# A minibinder against a bacterial DUF2634 protein

The target is a bacterial protein containing DUF2634, a domain of unknown function.

Target sequence: MIESEFKTKAQELIKLMVDTIADKEYTKLVSSIPPKSSWASFIDTEQTSENACLGFGKWLVEQLAMWEEYEDKKFVVDHFQKSCMEDIDAMDEARLESDNRDIVCYRPTSFGEELDFWFEIEFFIENGQIKAVFDVNI

The starting binder is a helical protein of 67 residues.

Starting sequence: RRFYRRQAPRMIKRLYKLIEKNPNMTPEQLAQIYRLIEQLSDENLSDAELRELQRSSFSLFRSVIRQ

Predicted starting complex, target first:
């Protein structure tokens, strides 16, 4: 996979995850999201049940509600913005084909204002295809 | 500038605010917060170390908020 194709694919994966969260369409997520969860694949196959995707959505809503109460303000997750991505230009495909993984961070905004939590997407290559694991640091 | 390096000052600010808003936290929790602030202030930490410190900070934050 050439470097530019890899970065395009990685951005597509991040956009899919962010927009799914922004639209609250949690049944479209293809893996469970506990902290440090690992997804076998969400590009090529469904690796988690619909109930696991709903569980992630419910968990995320609960975390957002906790933070809204603590901060005494409402949050949404705005749709994908390329400017919110960090470190995608530093990804090294050769490193992804080893035991090392690259992490791309996405800092969401709420009504255009940066939030203090973020999404982490770890990328690796398995069987010649980009695989990703998604986590929320909230 | 790497994301985790940019985030460290923001997390430090949040940790100080956590102290201000939760005067009844345990002495152990308070000690953990000050340790995290000191560690996050270290300019020589790697991205991996910063990531782990930020994950620890969120975990502590949640434990204080939920009590």
């Amino acid at each position: 996979m050439i470097e530019s194709e890899f970065k395009t694919k990685a951005q597509e994966l991040i956009k899919l995850m962010v927009d799914t969260i922004a639209d609250k369409e949690y049944t479209k997520l293809v893996s469970s999201i506990p902290p440090k969860s690992s997804w076998a694949s969400f590009i090529d196959t469904e690796q988690t049940s619909e109930n696991a995707c709903l569980g992630f959505g419910k968990w995320l809503v609960e975390q957002l509600a906790m933070w809204e109460e603590y901060e005494d303000k409402k949050f949404v997750v705005d749709h994908f913005q390329k400017s919110c991505m960090e470190d995608i230009d530093a990804m090294d495909e050769a490193r992804l084909e080893s035991d090392n993984r690259d992490i791309v961070c996405y800092r969401p905004t709420s009504f255009g204002e940066e939030l203090d939590f973020w999404f982490e997407i770890e990328f690796f290559i398995e069987n010649g295809q980009i695989k990703a694991v998604f986590d929320v640091n909230i | 500038r790497r994301f985790y390096r940019r985030q460290a000052p923001r997390m430090i600010k949040r940790l100080y605010k956590l102290i201000e808003k939760n005067p009844n936290m345990t002495p152990e929790q308070l000690a953990q917060i000050y340790r995290l602030i000191e560690q996050l202030s270290d300019e020589n930490l790697s991205d991996a170390e910063l990531r782990e410190l930020q994950r620890s900070s969120f975990s502590l934050f949640r434990s204080v908020i939920r009590q």

The target's site combines a strand face (I103, C105, W118, E120, D135, N137), a helical edge (Q63, M66, W67, Y70) and loop residues including E86, R107, D116 and I138. The binder meets it with helices 1 and 3.

All structures here are computed, and every statement about binding comes from a prediction, with nothing measured. Mutations are always in the binder. Each design is built on, and compared with, the best so far, called the incumbent.

## The strand face and its rim

Q: What happens with Y4M, Q7H and K17R in helix 1, plus R55E in helix 3?

A: The predicted effect is strongly negative, and no reliable bound structure emerges. In the incumbent, Y4 hydrogen-bonds to target E120, Q7 does so to target R107, and K17 has no steady partner. Binder R55 forms salt bridges with target E120 and D135, so a glutamate there may be repelled, though no mutation is tested alone.

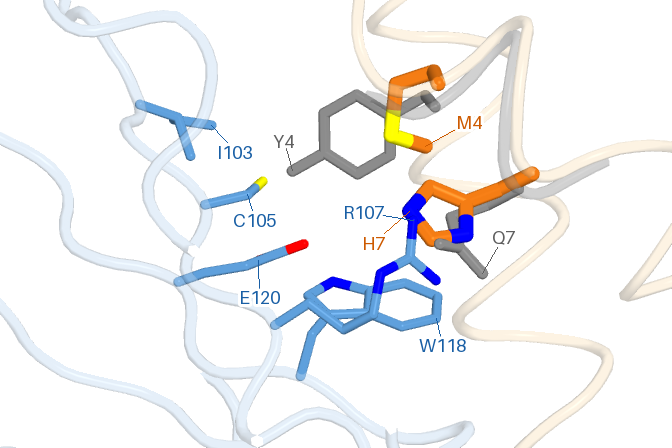
Q7H and Y4M are laid onto the earlier pose near target R107, W118 and E120, with old side chains gray, new ones orange and target residues blue. Dashes in these pictures mark polar contacts in a single prediction; the discussion ignores those that don't recur across predictions.

Q: What about Y4F with R51W?

A: The modelled interaction gets much weaker, and the binder's placement becomes uncertain. Phenylalanine lacks the hydroxyl that Y4 offers target E120, while tryptophan cannot replace R51's salt bridge to that same residue. Leaving this carboxylate short of partners is a plausible cost.

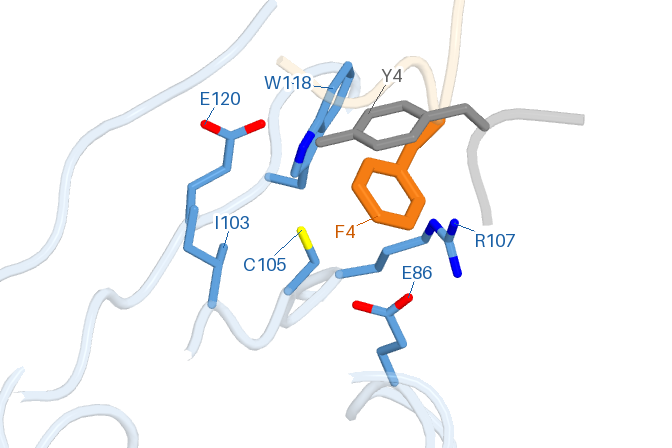
Y4F is shown with target C105, W118 and E120.

Q: How do R6K and I65R fare, one in each contacting helix?

A: They are expected to reduce affinity sharply, with no trustworthy complex to inspect. R6K keeps the positive charge that pairs with target E86. I65R seems the harsher change, since it puts a charge where isoleucine nestles against target M66, W67 and Y70.

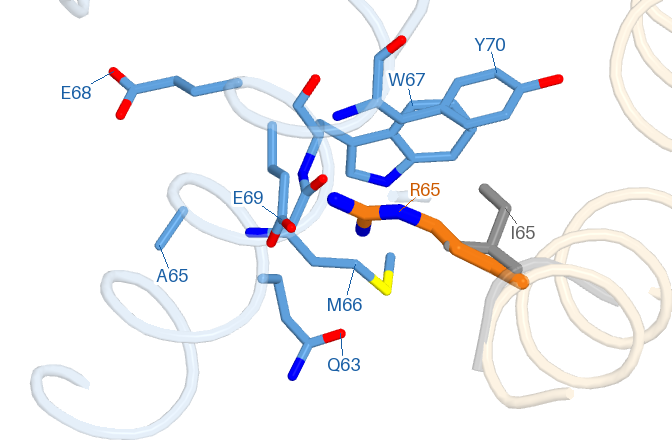
I65R is overlaid on the earlier pose beside target M66, W67 and Y70.

Q: What comes of F3W and K13E in helix 1?

A: The predicted effect is positive, and this design becomes the incumbent. Binder F3 lies against target E86, C105 and W118; the broader tryptophan ring keeps those contacts and reaches Y106 and R107 too. Position 13 has no steady partner before or after. The extra ring surface is the likelier explanation, although the charge reversal could also contribute.

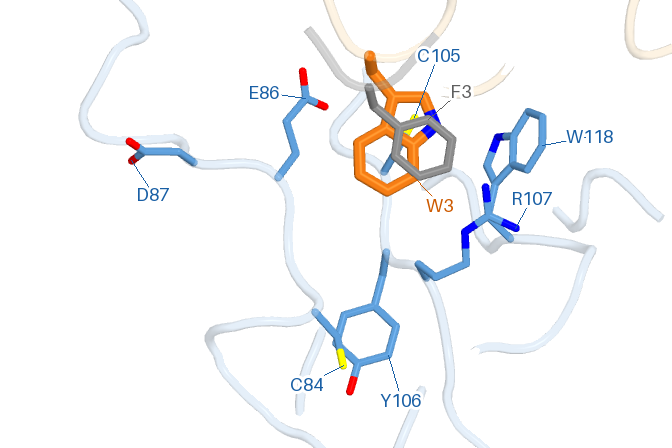
F3W is shown with target E86, C105, Y106, R107 and W118.

## From the strands to the helical edge

Q: Where do Y4F, K21Y, Q54L and F58P lead?

A: The modelled interaction becomes far weaker, and the docking is unreliable. Binder F58 sits centrally, touching target W67, W118, N137 and I138 among others. Proline removes that ring and tends to disrupt helices. The design also loses Y4's hydroxyl, replaces the K21 that bonds to target Y70's backbone, and alters Q54 beside target W118, so there are several suspects.

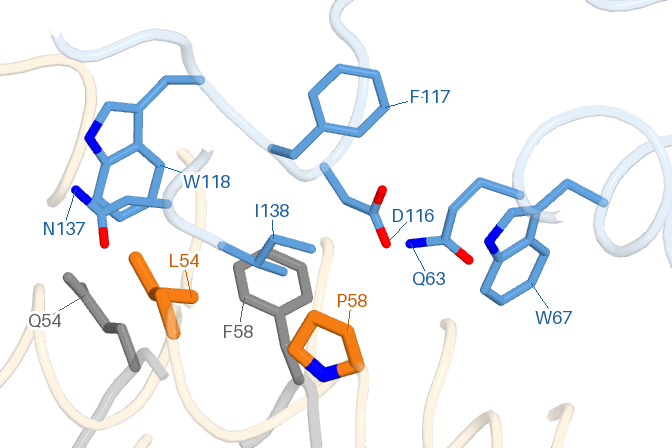
F58P and Q54L are shown with target W67, W118, N137 and I138.

Q: And K21F with I65M?

A: A large reduction in affinity is expected, and no clear binding position is found. Phenylalanine's side chain cannot donate K21's hydrogen bond to target Y70. Methionine keeps position 65 nonpolar but is more flexible, and may fit target M66 and Y70 less well.

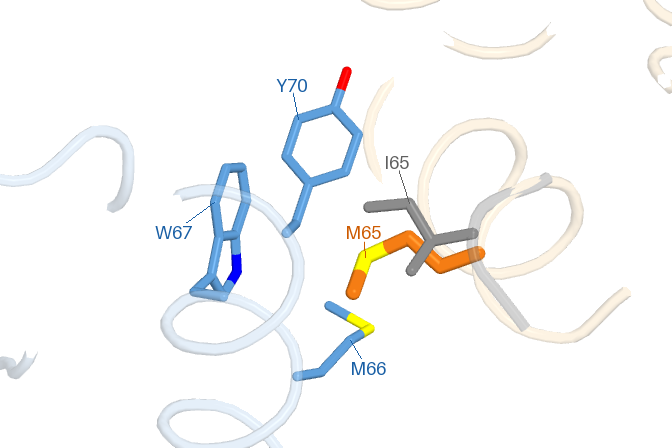
I65M is placed on the earlier pose next to target M66, W67 and Y70.

Q: What follows from W3V, N22W and F61Y?

A: The predicted effect is heavily negative, leaving the complex poorly defined. Valine is probably too small to cover the target surface from C105 to R107 as W3 does. Meanwhile, binder loop residue N22, which only grazes target Y70, becomes bulky, and F61 gains a hydroxyl beside target W67 and Y70.

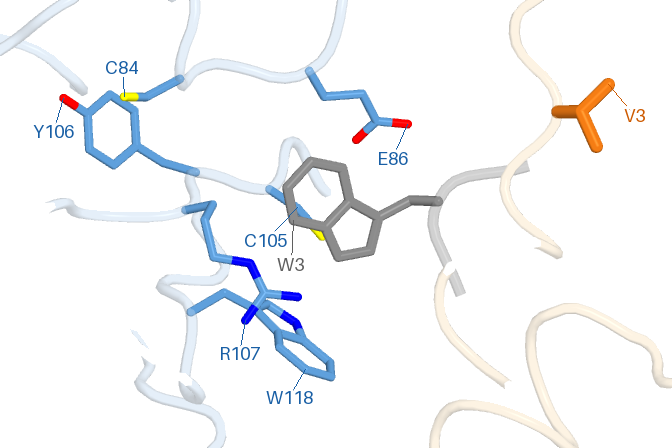
W3V is laid onto the earlier pose by target C105, R107 and W118.

## Side chains facing R107, N137 and Y70

Q: What do Q7E, Q54S and R55H do together?

A: They are expected to enhance affinity, and all pass into the new incumbent. At position 7, a hydrogen bond to target R107 becomes a salt bridge. Binder S54 stays against target W118 and adds a hydrogen bond to N137. Binder H55 trades arginine's salt bridges for a hydrogen bond to target E120 and contact with N137, while binder R51 gains contact with target I103. Better polar pairing may outweigh the lost bridges, but the credit belongs to the set.

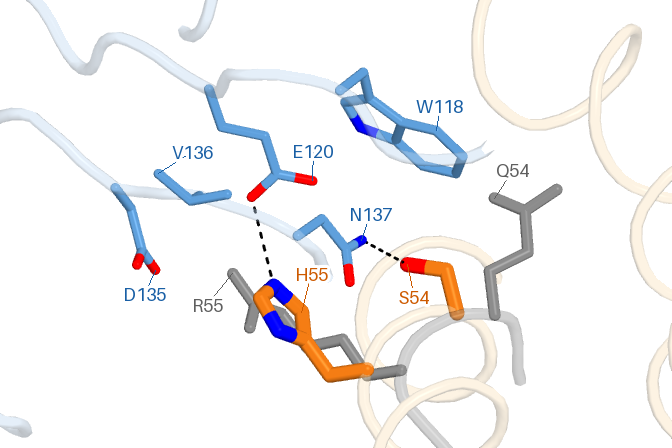
R55H and Q54S are shown with target W118, E120, D135 and N137.

Q: How does helix 1 respond to Y16R and L18F?

A: The predicted effect is about neutral, so the incumbent stays. Position 16 has no steady target contact either way, and position 18 touches target Y70 as leucine or phenylalanine. Other contacts may cancel out: binder N22 bonds to Y70 and binder I65 reaches target W67, while binder S54 loses its bond to N137 and binder F61 leaves Y70.

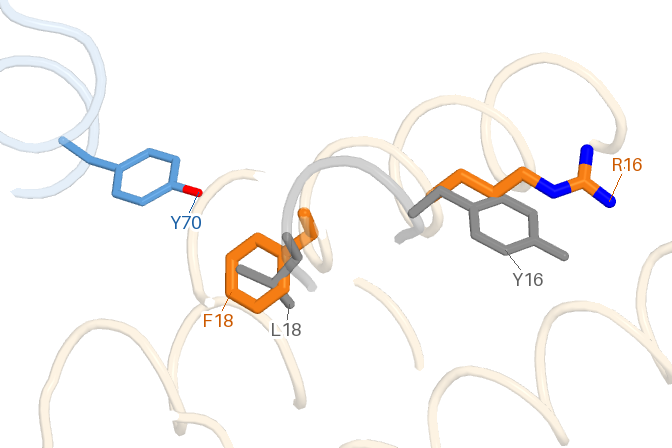
L18F and Y16R are shown with target Y70.

## The binder's N-terminal end

Q: What is the result of R1Y, Y4R and K21P?

A: The modelled interaction weakens greatly, with no dependable arrangement of the chains. Binder R1 only brushes target E86. Arginine at position 4 could in principle pair with target E120, but it lacks the ring that rests on C105 and W118. Proline at position 21 removes lysine's bond to target Y70 and may distort the helix end.

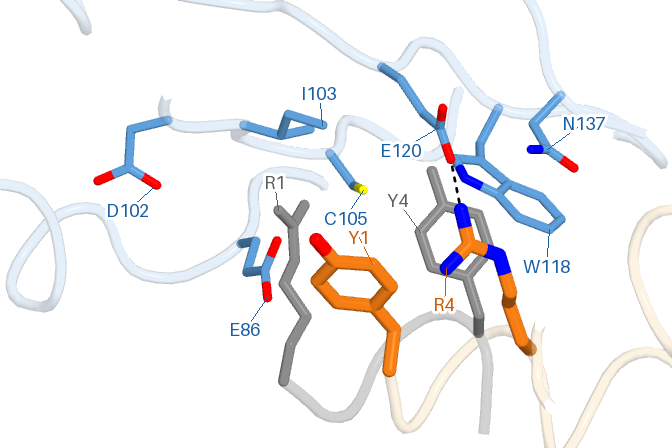
Y4R and R1Y are shown with target E86, C105, W118 and E120.

Q: Where do R1S, W3F, I33M and S63Q leave the binder?

A: The predicted effect is strongly negative, and its position on the target is in doubt. Binder I33 and S63 have no steady contacts, and R1 is marginal. W3F shrinks a well-engaged ring, but the starting design docks with phenylalanine there, so the contacts do not fully explain a loss this large.

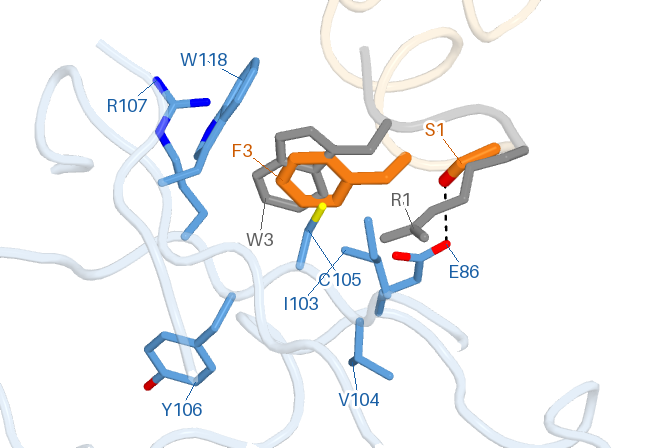
W3F and R1S are shown with target E86, C105, R107 and W118.

Q: What about R1M, E7S, M11F and H55Q?

A: These are expected to reduce affinity greatly, and no convincing complex forms. Serine gives up E7's salt bridge to target R107, and glutamine replaces the H55 ring that meets target E120 and N137. Either could matter, as could added bulk at binder M11, which skims target W118, or the charge lost at position 1.

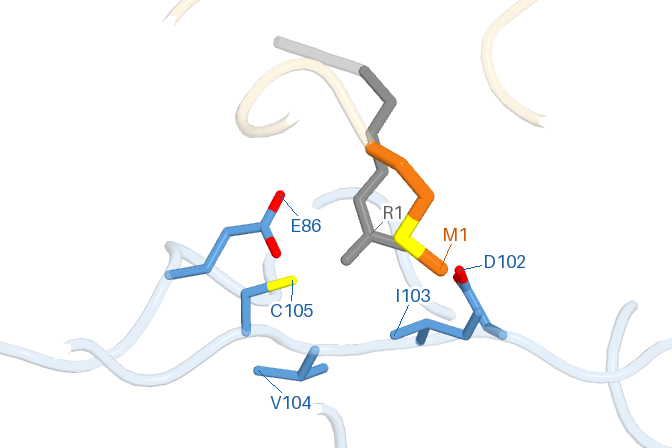
R1M is overlaid on the earlier pose near target E86, I103 and C105.

## Helix 3 beside W67 and I138

Q: What happens when L18F accompanies F61M, I65L and R66A?

A: The modelled interaction gets stronger, making this the incumbent. Binder L65 touches target W67 as well as the M66 and Y70 that isoleucine reaches. Binder M61 keeps W67 but gives up Y70, which F18 still touches, and position 66 stays peripheral. Elsewhere, binder R62 settles against target W67 and H55 against E120. Since L18F is about neutral alongside Y16R, a better fit of helix 3 is the likelier source of the gain.

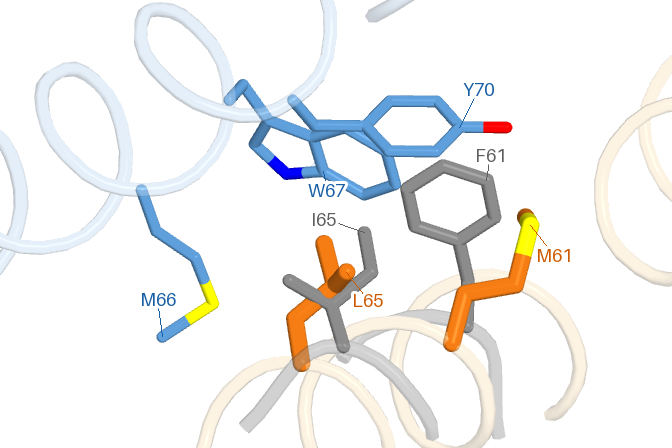
I65L and F61M are shown with target M66, W67 and Y70.

Q: How do two methionines, F18M and F58M, compare?

A: The predicted effect is markedly negative. Binder M18 still touches target Y70, but M58 loses target W118 while keeping W67, N137 and I138. Binder R14 also loses its salt bridge to target D116. This suggests that a flexible chain spans the centre less well than the phenyl ring.

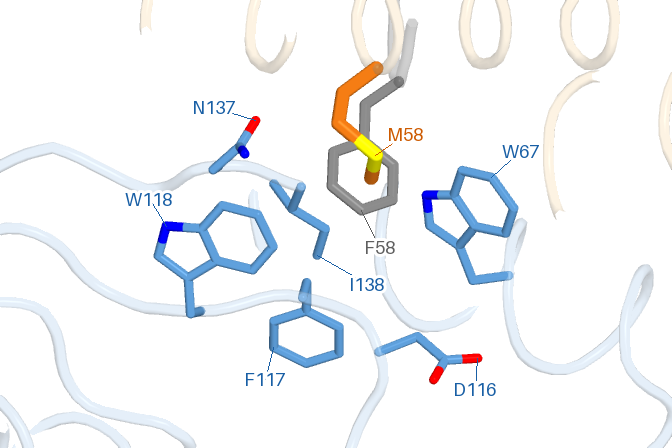
F58M is shown with target W67, W118, N137 and I138.

Q: What comes of R2Q, R51K, F58Y and R62T?

A: A steep drop in affinity is expected. Binder Y58 gains a hydrogen bond to target D116's backbone but loses W118. Binder K51 keeps only target I103, without arginine's salt bridges to E120 and D135. Binder T62 keeps only target M66, losing W67 and the hydrogen bonds to Q63 and I138's backbone. Position 2 loses a faint touch on target E86. The new bonding apparently cannot offset these losses.

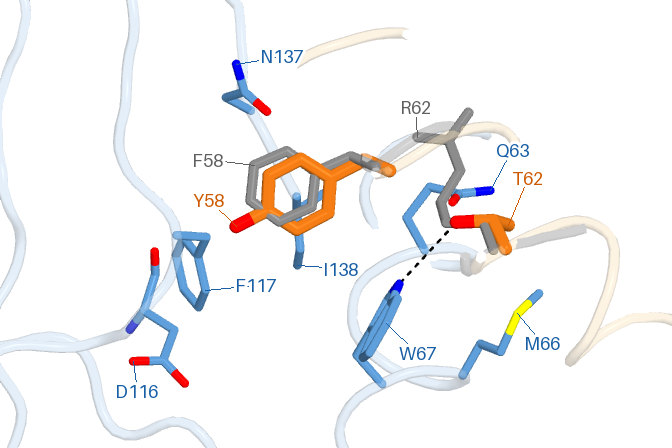
F58Y and R62T are shown with target Q63, M66, W67, D116 and I138.

Q: And K21I, N22D, F58L and M61Q?

A: The modelled interaction gets far weaker, and the binder shifts. Its L58 retains only target N137, while I21, D22 and Q61 make no steady contact, and F18 leaves target Y70. Binder M11 and R14 find new contacts with target W118 and I138, but the lost hold on the helical edge probably matters more.

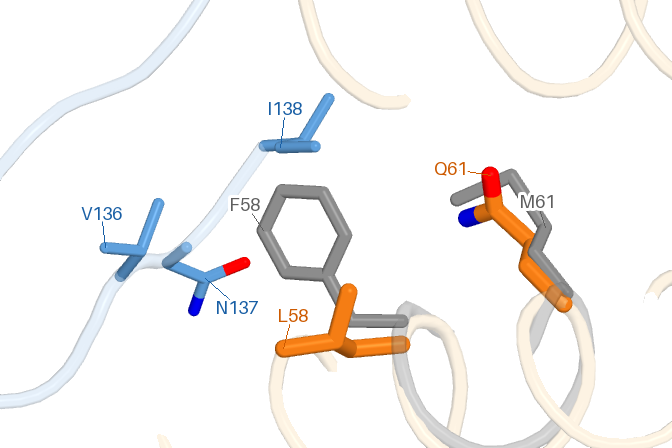
F58L and M61Q are shown with target V136, N137 and I138, the old binder laid onto the new pose.

## What the target asks of a binder

The best design overall carries F3W, Q7E, K13E, L18F, Q54S, R55H, F61M, I65L and R66A. Its predicted interaction is far stronger than the starting design's, and its interface is modelled with confidence.

Final sequence: RRWYRREAPRMIERLYKFIEKNPNMTPEQLAQIYRLIEQLSDENLSDAELRELSHSSFSLMRSVLAQ

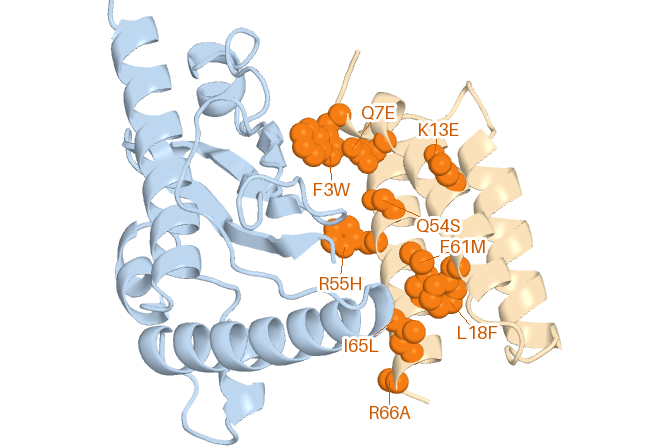
The final complex shows the target in pale blue, the binder in pale orange and the side chains that differ from the start as orange spheres.

Because the mutations come in groups, preferences at single positions are inferences. The predictions favor aromatic binder residues around target W118: a broad tryptophan at 3, a tyrosine at 4 that also bonds to E120, and a phenylalanine at 58 spanning W118 and W67.

For the polar contacts, they favor binder E7 opposite target R107, R14 by D116, R51 by E120 and D135, and S54 and H55 by N137. At the target's helical edge, they favor nonpolar binder residues F18, M61 and L65, with K21 and R62 reaching target backbone.

The predictions argue against designs that replace binder Y4, K21, R51 or F58, even with similar residues. They also disfavor those that shrink W3 or R62, put proline in a contacting helix, or place an acid at 55 or a charge at 65.